Nanobody substitutions against an archaeal lipoate--protein ligase

The target was a lipoate--protein ligase, or possibly one domain of it, from a Desulfurococcaceae archaeon. Its site consisted of helices and adjoining loops, with hydrophobic side chains lying among polar and charged ones.

Target sequence: MAHGYSRGENLKTYSVTLRFTKTVKLDVVFTESCAIEDVQISGDFFVYPEEALEVLENMLKGCSTTKCVEEAFSSIRKATILGFDLDSLRNKVVEALSTCSSHLPG

Starting nanobody (VHH): EVQLLESGGGLVQPGGSLRLSCAASGRTSSIQSVGWFRQAPGKGREFVATIVLLFGVTYYGDSVKGRFTISRDNSKNTAYLQMNSLRAEDTAVYYCAANTRGYRGIDDPESYNYWGQGTQVTVSS

A model of the two together, with the target as the first chain:
Amino acid sequence: MAHGYSRGENLKTYSVTLRFTKTVKLDVVFTESCAIEDVQISGDFFVYPEEALEVLENMLKGCSTTKCVEEAFSSIRKATILGFDLDSLRNKVVEALSTCSSHLPG
Amino acid sequence: EVQLLESGGGLVQPGGSLRLSCAASGRTSSIQSVGWFRQAPGKGREFVATIVLLFGVTYYGDSVKGRFTISRDNSKNTAYLQMNSLRAEDTAVYYCAANTRGYRGIDDPESYNYWGQGTQVTVSS
């Protein structure tokens, strides 16, 4: 499900389907320097307050380090989430970032 | 459509305390975070502190951690920066900033799309 990272593209796309209690799709778009340009978390789950995922997605934009990703996930740690595990999702975003970075030229 | 107004700056002795306020008006419901940055003469803007409003999670610059505290009064659209144990190197213009869109990182000025005019803090004997 993950899309390839290739030299010459302006943006790289990483897509994965995660199987928790419910199915969750994580789509991450990276710049050529492997900063997160966009992220979409979709699927059949419940999040309260509903703004929490919006905040998470907005805070992830621009991240190019694990520290930045951890800050974003920490900012919503008090949200109620049913249907996926927040720590597991964070780990997948970190994995996507590391995968993108390992394919940088040089 | 978001306006920020800082207050509380002034002259204070080393070791003293000062509390800055940042009052927000306009479309304040769109604000995701409020932060403080400072700029000394001849230097770029330095990150001081940010509070992410949904749950009140705070972040601090290394040079102020343990001395400064950022907080928010949810009922007044106002963020505060309590500055204790002030030092000469804290002398700067302090700017309040707000984020209503995506981040480049909590400590990056480019993450913040609204800015106040600044308030002067001078720490001098």

All structures and binding effects here were computed, and however plausible, none was measured. Numbering runs sequentially along each chain, without an antibody scheme, and residues belong to the binder unless labelled as the target's.

At the start, CDR2 supplied most of the interface through V52, L54, F55, V57 and Y59. Q32 in CDR1 lay against target N58, and Y103 and I106 in CDR3 against target M59. Each mutant was made from, and compared with, the best design so far, called the parent.

1. Y103F with I106V was predicted to weaken binding. Both original side chains rested on target M59, and the substitutions removed a hydroxyl and a methylene group, respectively. The mutant could not be placed reliably, and either loss may have mattered.

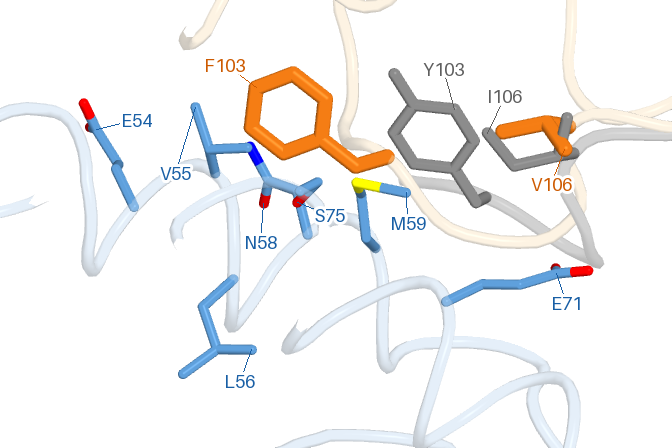
Y103F and I106V overlaid on the parent's pose near target N58, M59 and E71, with old side chains gray, new ones orange and target residues blue. These views use one predicted model apiece and draw its polar contacts as dashes; some don't hold up in repeat predictions, and the text doesn't count them.

2. Q32L, V52I and D107R together came out behind in the prediction. Q32 had met target N58 and V52 target M59, while D107 in CDR3 had no stable partner. With the new binding mode uncertain, the lost amide, added bulk and reversed charge all remained possible causes.

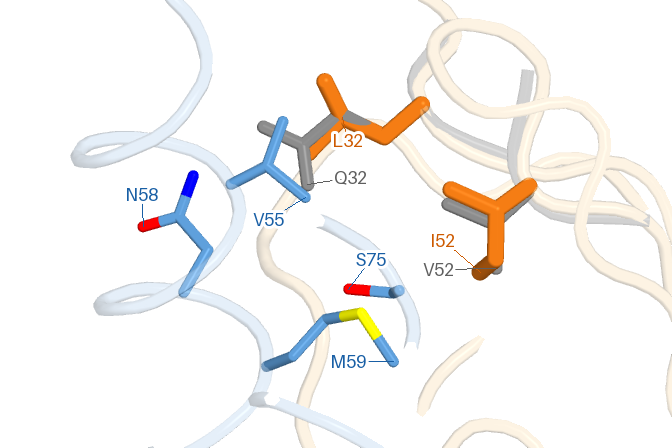
V52I and Q32L overlaid on the parent's pose beside target V55, N58, M59 and S75.

3. R104Y in CDR3 was predicted to be deleterious. The arginine had only grazed target K61 and G62, and the tyrosine mutant gave no dependable complex, so the contacts did not explain the result.

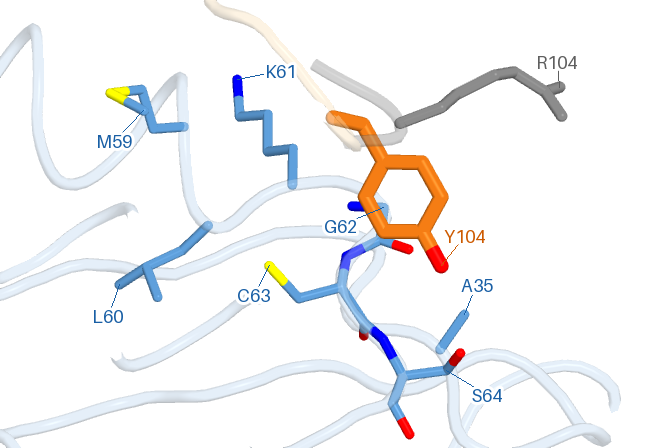
R104Y overlaid on the parent's pose near target K61, G62 and C63.

4. The F55Y, I106P mutant was predicted to bind more weakly. F55 had nestled among target P49, I76, K78 and A79, and I106 against target M59. No reliable placement emerged. A hydroxyl may have suited that largely nonpolar patch poorly, or proline may have distorted CDR3.

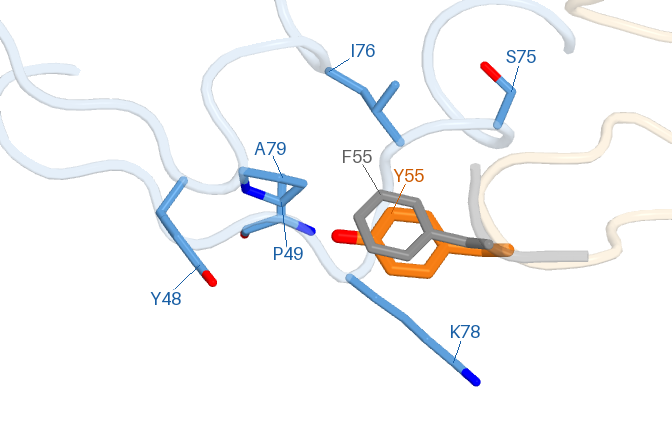
F55Y with target P49, I76, K78 and A79.

5. V52D was predicted to be damaging. Valine had made a hydrophobic contact with target M59. The mutant's position was uncertain, but a carboxylate beside methionine would probably give up water without gaining a polar partner.

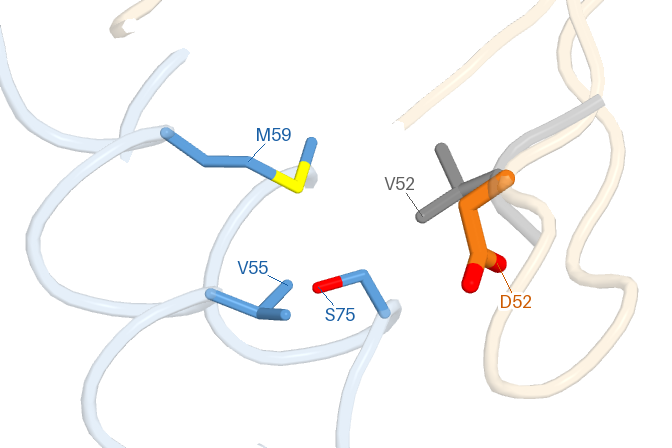
V52D with target V55, M59 and S75.

6. R101G in CDR3 was predicted to be beneficial and was carried forward. Arginine had made no lasting contact, and glycine only brushed target N58. Elsewhere, Y59 gained a hydrogen bond to the backbone of target S75. The benefit may have been indirect, with a smaller, more flexible residue letting the loops settle.

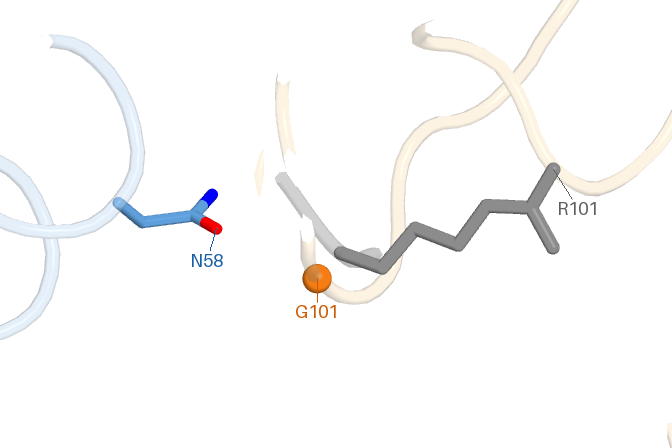
R101G beside target N58.

7. V57T with Y59F was predicted to strengthen binding, and this mutant became the parent. Threonine, shaped like valine, stayed against target S75 and added a hydrogen bond to its backbone. F59 gave up tyrosine's bonds to the backbone of target E71 and S75, but still lay on target E71 and now reached target M59. The two contributions could not be separated.

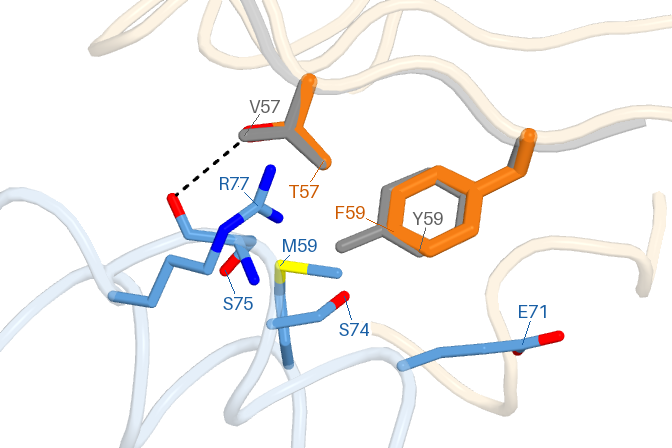
Y59F and V57T with target M59, E71 and S75.

8. F55L, G105Y and I106K together were predicted to be strongly deleterious. F55 had covered the patch around target P49 and I76. G105 had lightly touched target K61 and C68, and I106 target M59 and E71. Without a trustworthy model of the complex, no single substitution could be blamed.

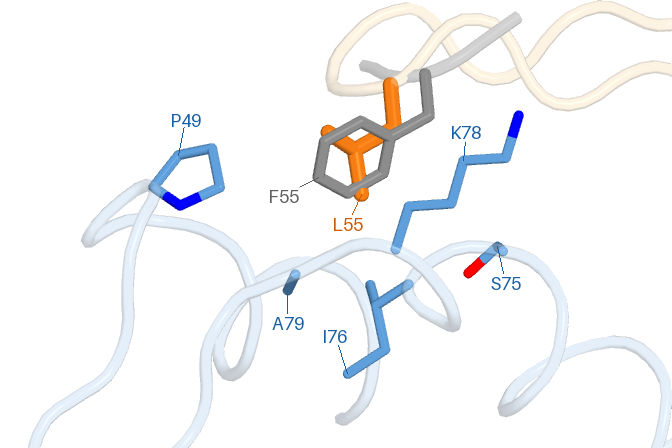
F55L among target P49, I76, K78 and A79.

9. Y103L came out far behind in the prediction. Tyrosine had lain across target N58 and M59, its backbone hydrogen-bonded to that of target N58. The mutant had no well-defined placement. A branched aliphatic side chain was perhaps a poor replacement for a flat ring with a polar group.

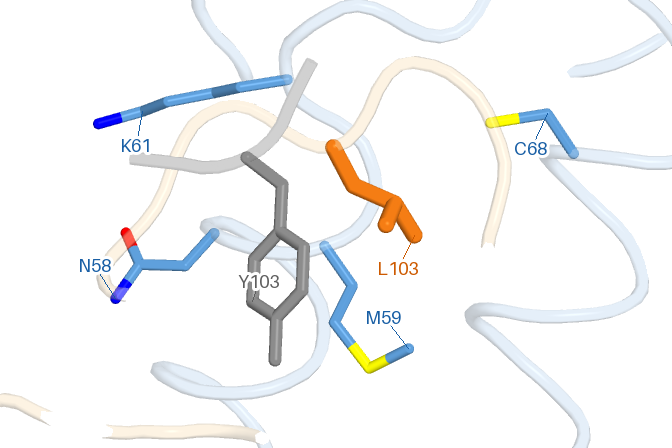
Y103L with target N58, M59, K61 and C68.

10. Weaker binding was predicted for G102N with G105L. Both glycines had made only glancing contact, whereas N102 hydrogen-bonded to target K61 and L105 leaned on target G62. However, V52 lost its contact with target S75. The new contacts may not have repaid that loss or the reduced freedom of CDR3.

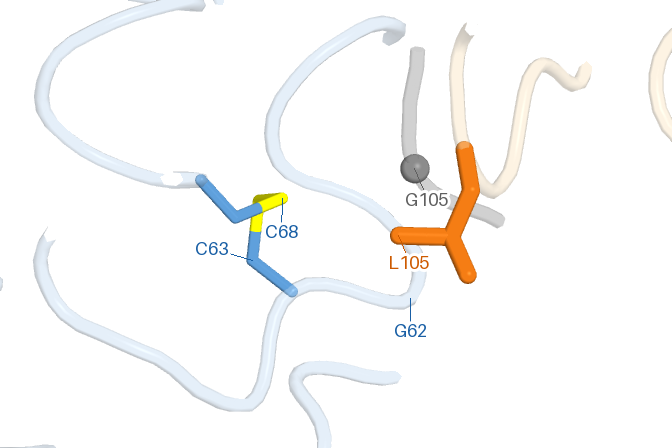
G105L beside target G62, C63 and C68.

11. V52Y with F59N was predicted to be severely damaging. Y52 kept valine's partners, target M59 and S75, but N59 lost the ring's hold on target M59 and E71. Although I106 gained packing against target E71, T57 lost its packing against target S75, as did Y103 against target N58. Extra bulk at 52 or the missing ring at 59 could have shifted the interface.

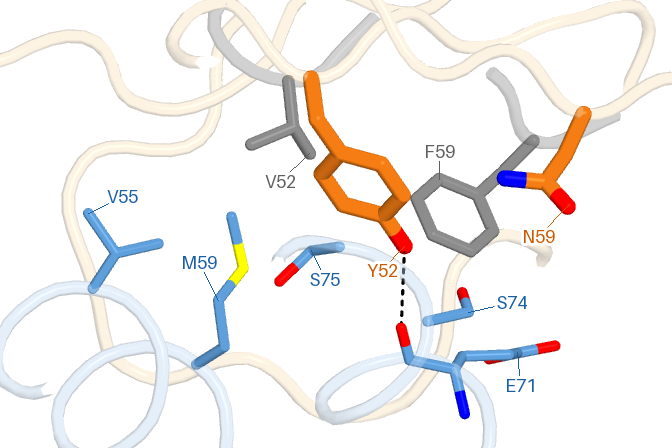
V52Y and F59N with target M59, E71 and S75.

12. F55L, Y103H and D107E came out ahead in the prediction, and all were kept. L55 retained phenylalanine's partners. H103 stayed on target M59 but exchanged tyrosine's contacts with target N58 for a hydrogen bond to the backbone of target M59 and a backbone-to-backbone bond with target K61. E107 formed a salt bridge with target K67, though it sat near the like-charged target E71. I106 gained packing and a backbone hydrogen bond with target E71, while F59 left target M59. The new polar links plausibly anchored CDR3, but no substitution was tested alone.

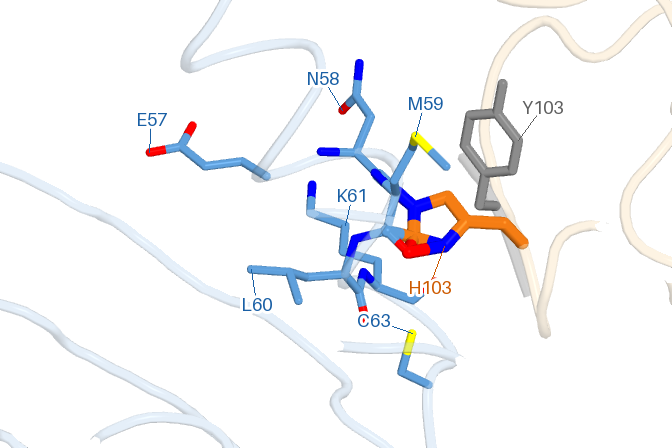
Y103H with target N58, M59, K61 and C63.

13. L54I with I106L was predicted to be neutral, and the parent was retained. I54 met the same target residues as leucine: P49, E51, A52 and V55. L106 preserved the packing and backbone bond with target E71 and also reached target M59. Exchanging these hydrophobic isomers apparently left the fit much the same.

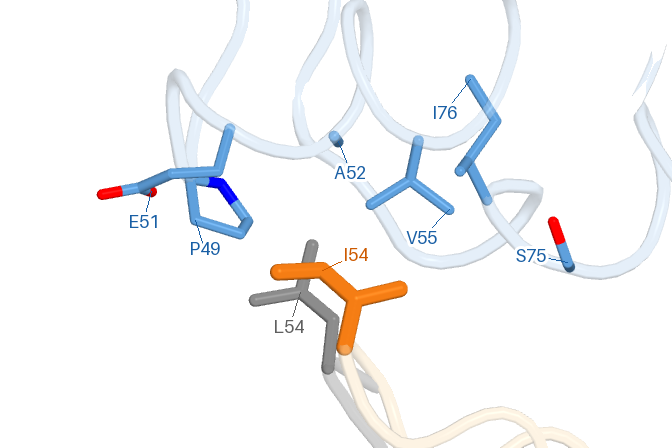
L54I with target P49, E51, A52 and V55.

14. T57N was predicted to weaken binding. The hydrogen bond moved from the backbone of target S75 to that of target S74, and asparagine lay against target S75 and K78. Threonine's branched shape and shorter reach probably fitted this spot better.

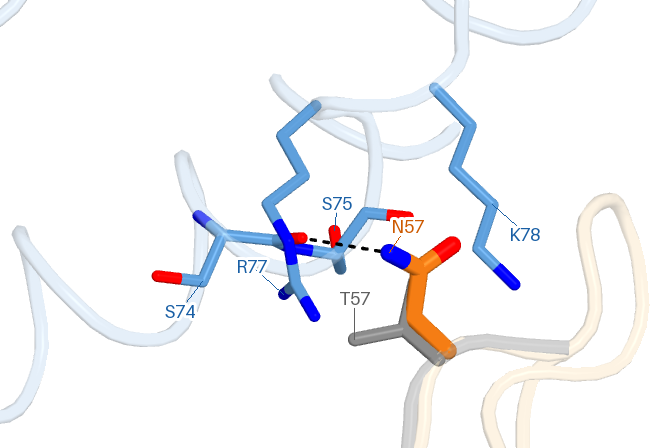
T57N beside target S74, S75 and K78.

15. R104T was predicted to be advantageous and entered the parent. Both residues merely skimmed target G62 and C68, so the contacts offered no explanation. Replacing a long, positive side chain with a small polar one near the target's lysines may have helped.

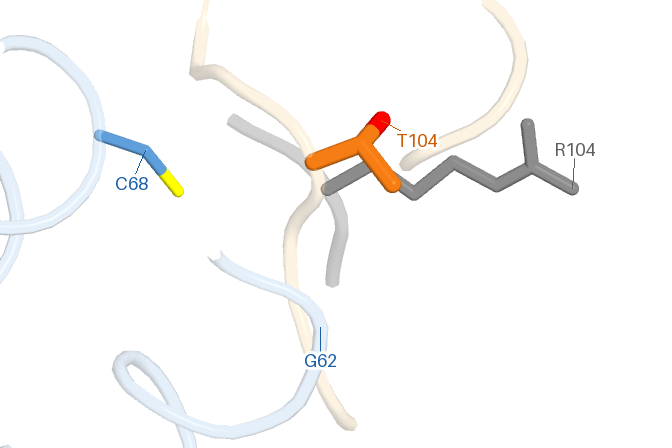
R104T beside target G62 and C68.

16. The L55F, T57S, I106M mutant was predicted to bind much more weakly. F55 and M106 kept their predecessors' contacts. Serine lost threonine's hydrogen bond and packing at target S75, and L54 slipped off target P49. The change at 57 was a plausible cause, though it was not isolated.

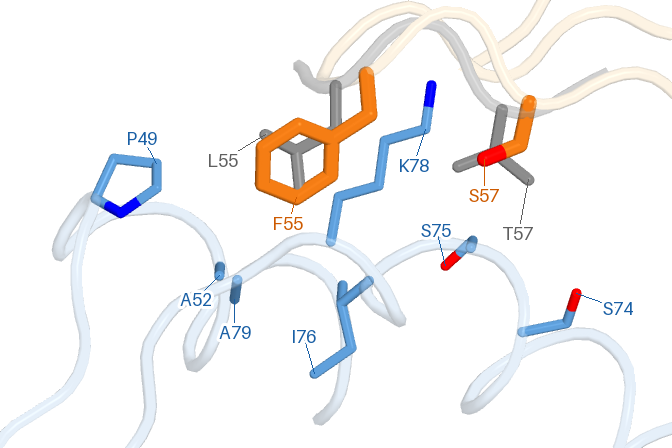
L55F and T57S with target P49, S74, S75 and I76.

17. L54Y with I106L was predicted to be highly deleterious. Y54 kept leucine's partners and added a hydrogen bond to the backbone of target A52, while L106 behaved as in mutant 13. However, Q32 lost contact with target N58, L55 lost target P49 and A79, and E107 came close to the like-charged target E71. Since I106L had been tolerated alongside L54I, the bulky tyrosine was the likelier cause.

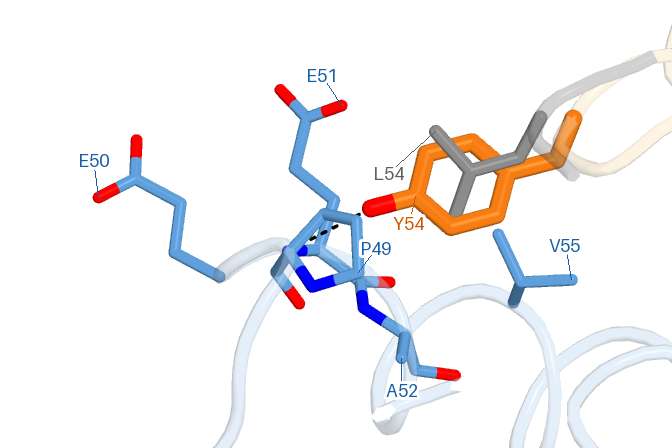
L54Y with target P49, E51, A52 and V55.

18. L54N was predicted to weaken binding greatly. Of leucine's partners, asparagine kept only target V55. V52 also lost target M59 and L55 lost target A79, although F59 reached target S75 and I106 target M59. The polar amide apparently could not replace leucine's hydrophobic packing.

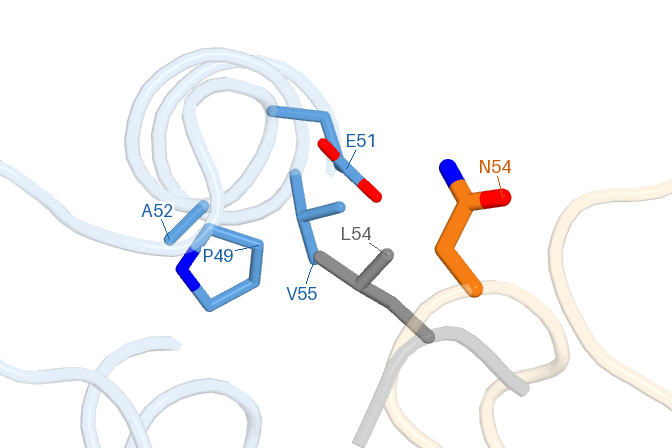
L54N with target P49, E51, A52 and V55.

The best design overall was mutant 15, which carried F55L, V57T, Y59F, R101G, Y103H, R104T and D107E. It came out far ahead of the start in the prediction, with a confidently modelled interface.

Final sequence: EVQLLESGGGLVQPGGSLRLSCAASGRTSSIQSVGWFRQAPGKGREFVATIVLLLGTTFYGDSVKGRFTISRDNSKNTAYLQMNSLRAEDTAVYYCAANTGGHTGIEDPESYNYWGQGTQVTVSS

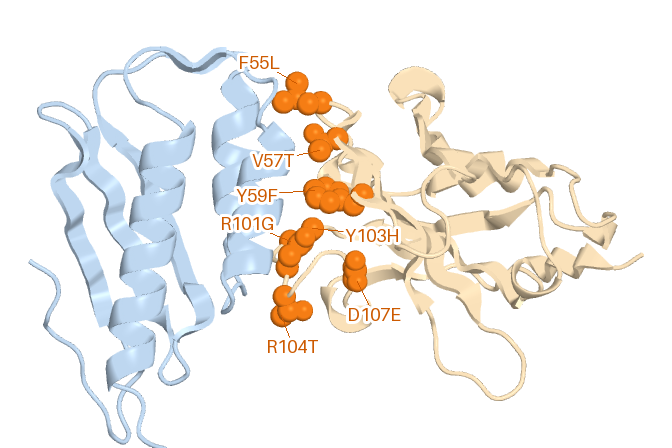
The whole final complex, with the target pale blue, the binder pale orange and side chains that differ from the start as orange spheres.

Against this target, the predictions favored a compact, mostly hydrophobic CDR2. V52 lay on target M59 and S75, leucine or isoleucine at 54 covered target P49, E51, A52 and V55, and L55 covered target P49, I76, K78 and A79. Threonine at 57 combined packing with a hydrogen bond to the backbone of target S75, and F59 laid a ring on target E71. In CDR1, the amide of Q32 bonded to target N58.

In CDR3, the predictions favored a polar ring at 103, where histidine rested on target M59 and C68 and paired its backbone with those of target K61 and C63. They also favored an aliphatic residue at 106 against target E71, glutamate at 107 opposite target K67, and small residues in place of arginine at 101 and 104. Support for L55, F59, H103 and E107 came only from combined substitutions.

The changes to avoid, as predicted, were aspartate at 52, asparagine at 54 or 57, leucine at 103, tyrosine at 104 and, less certainly, large rings at 52 or 54 and bulky replacements for G105. An added hydrogen bond was not enough when packing around CDR2 positions 52 or 55 was lost.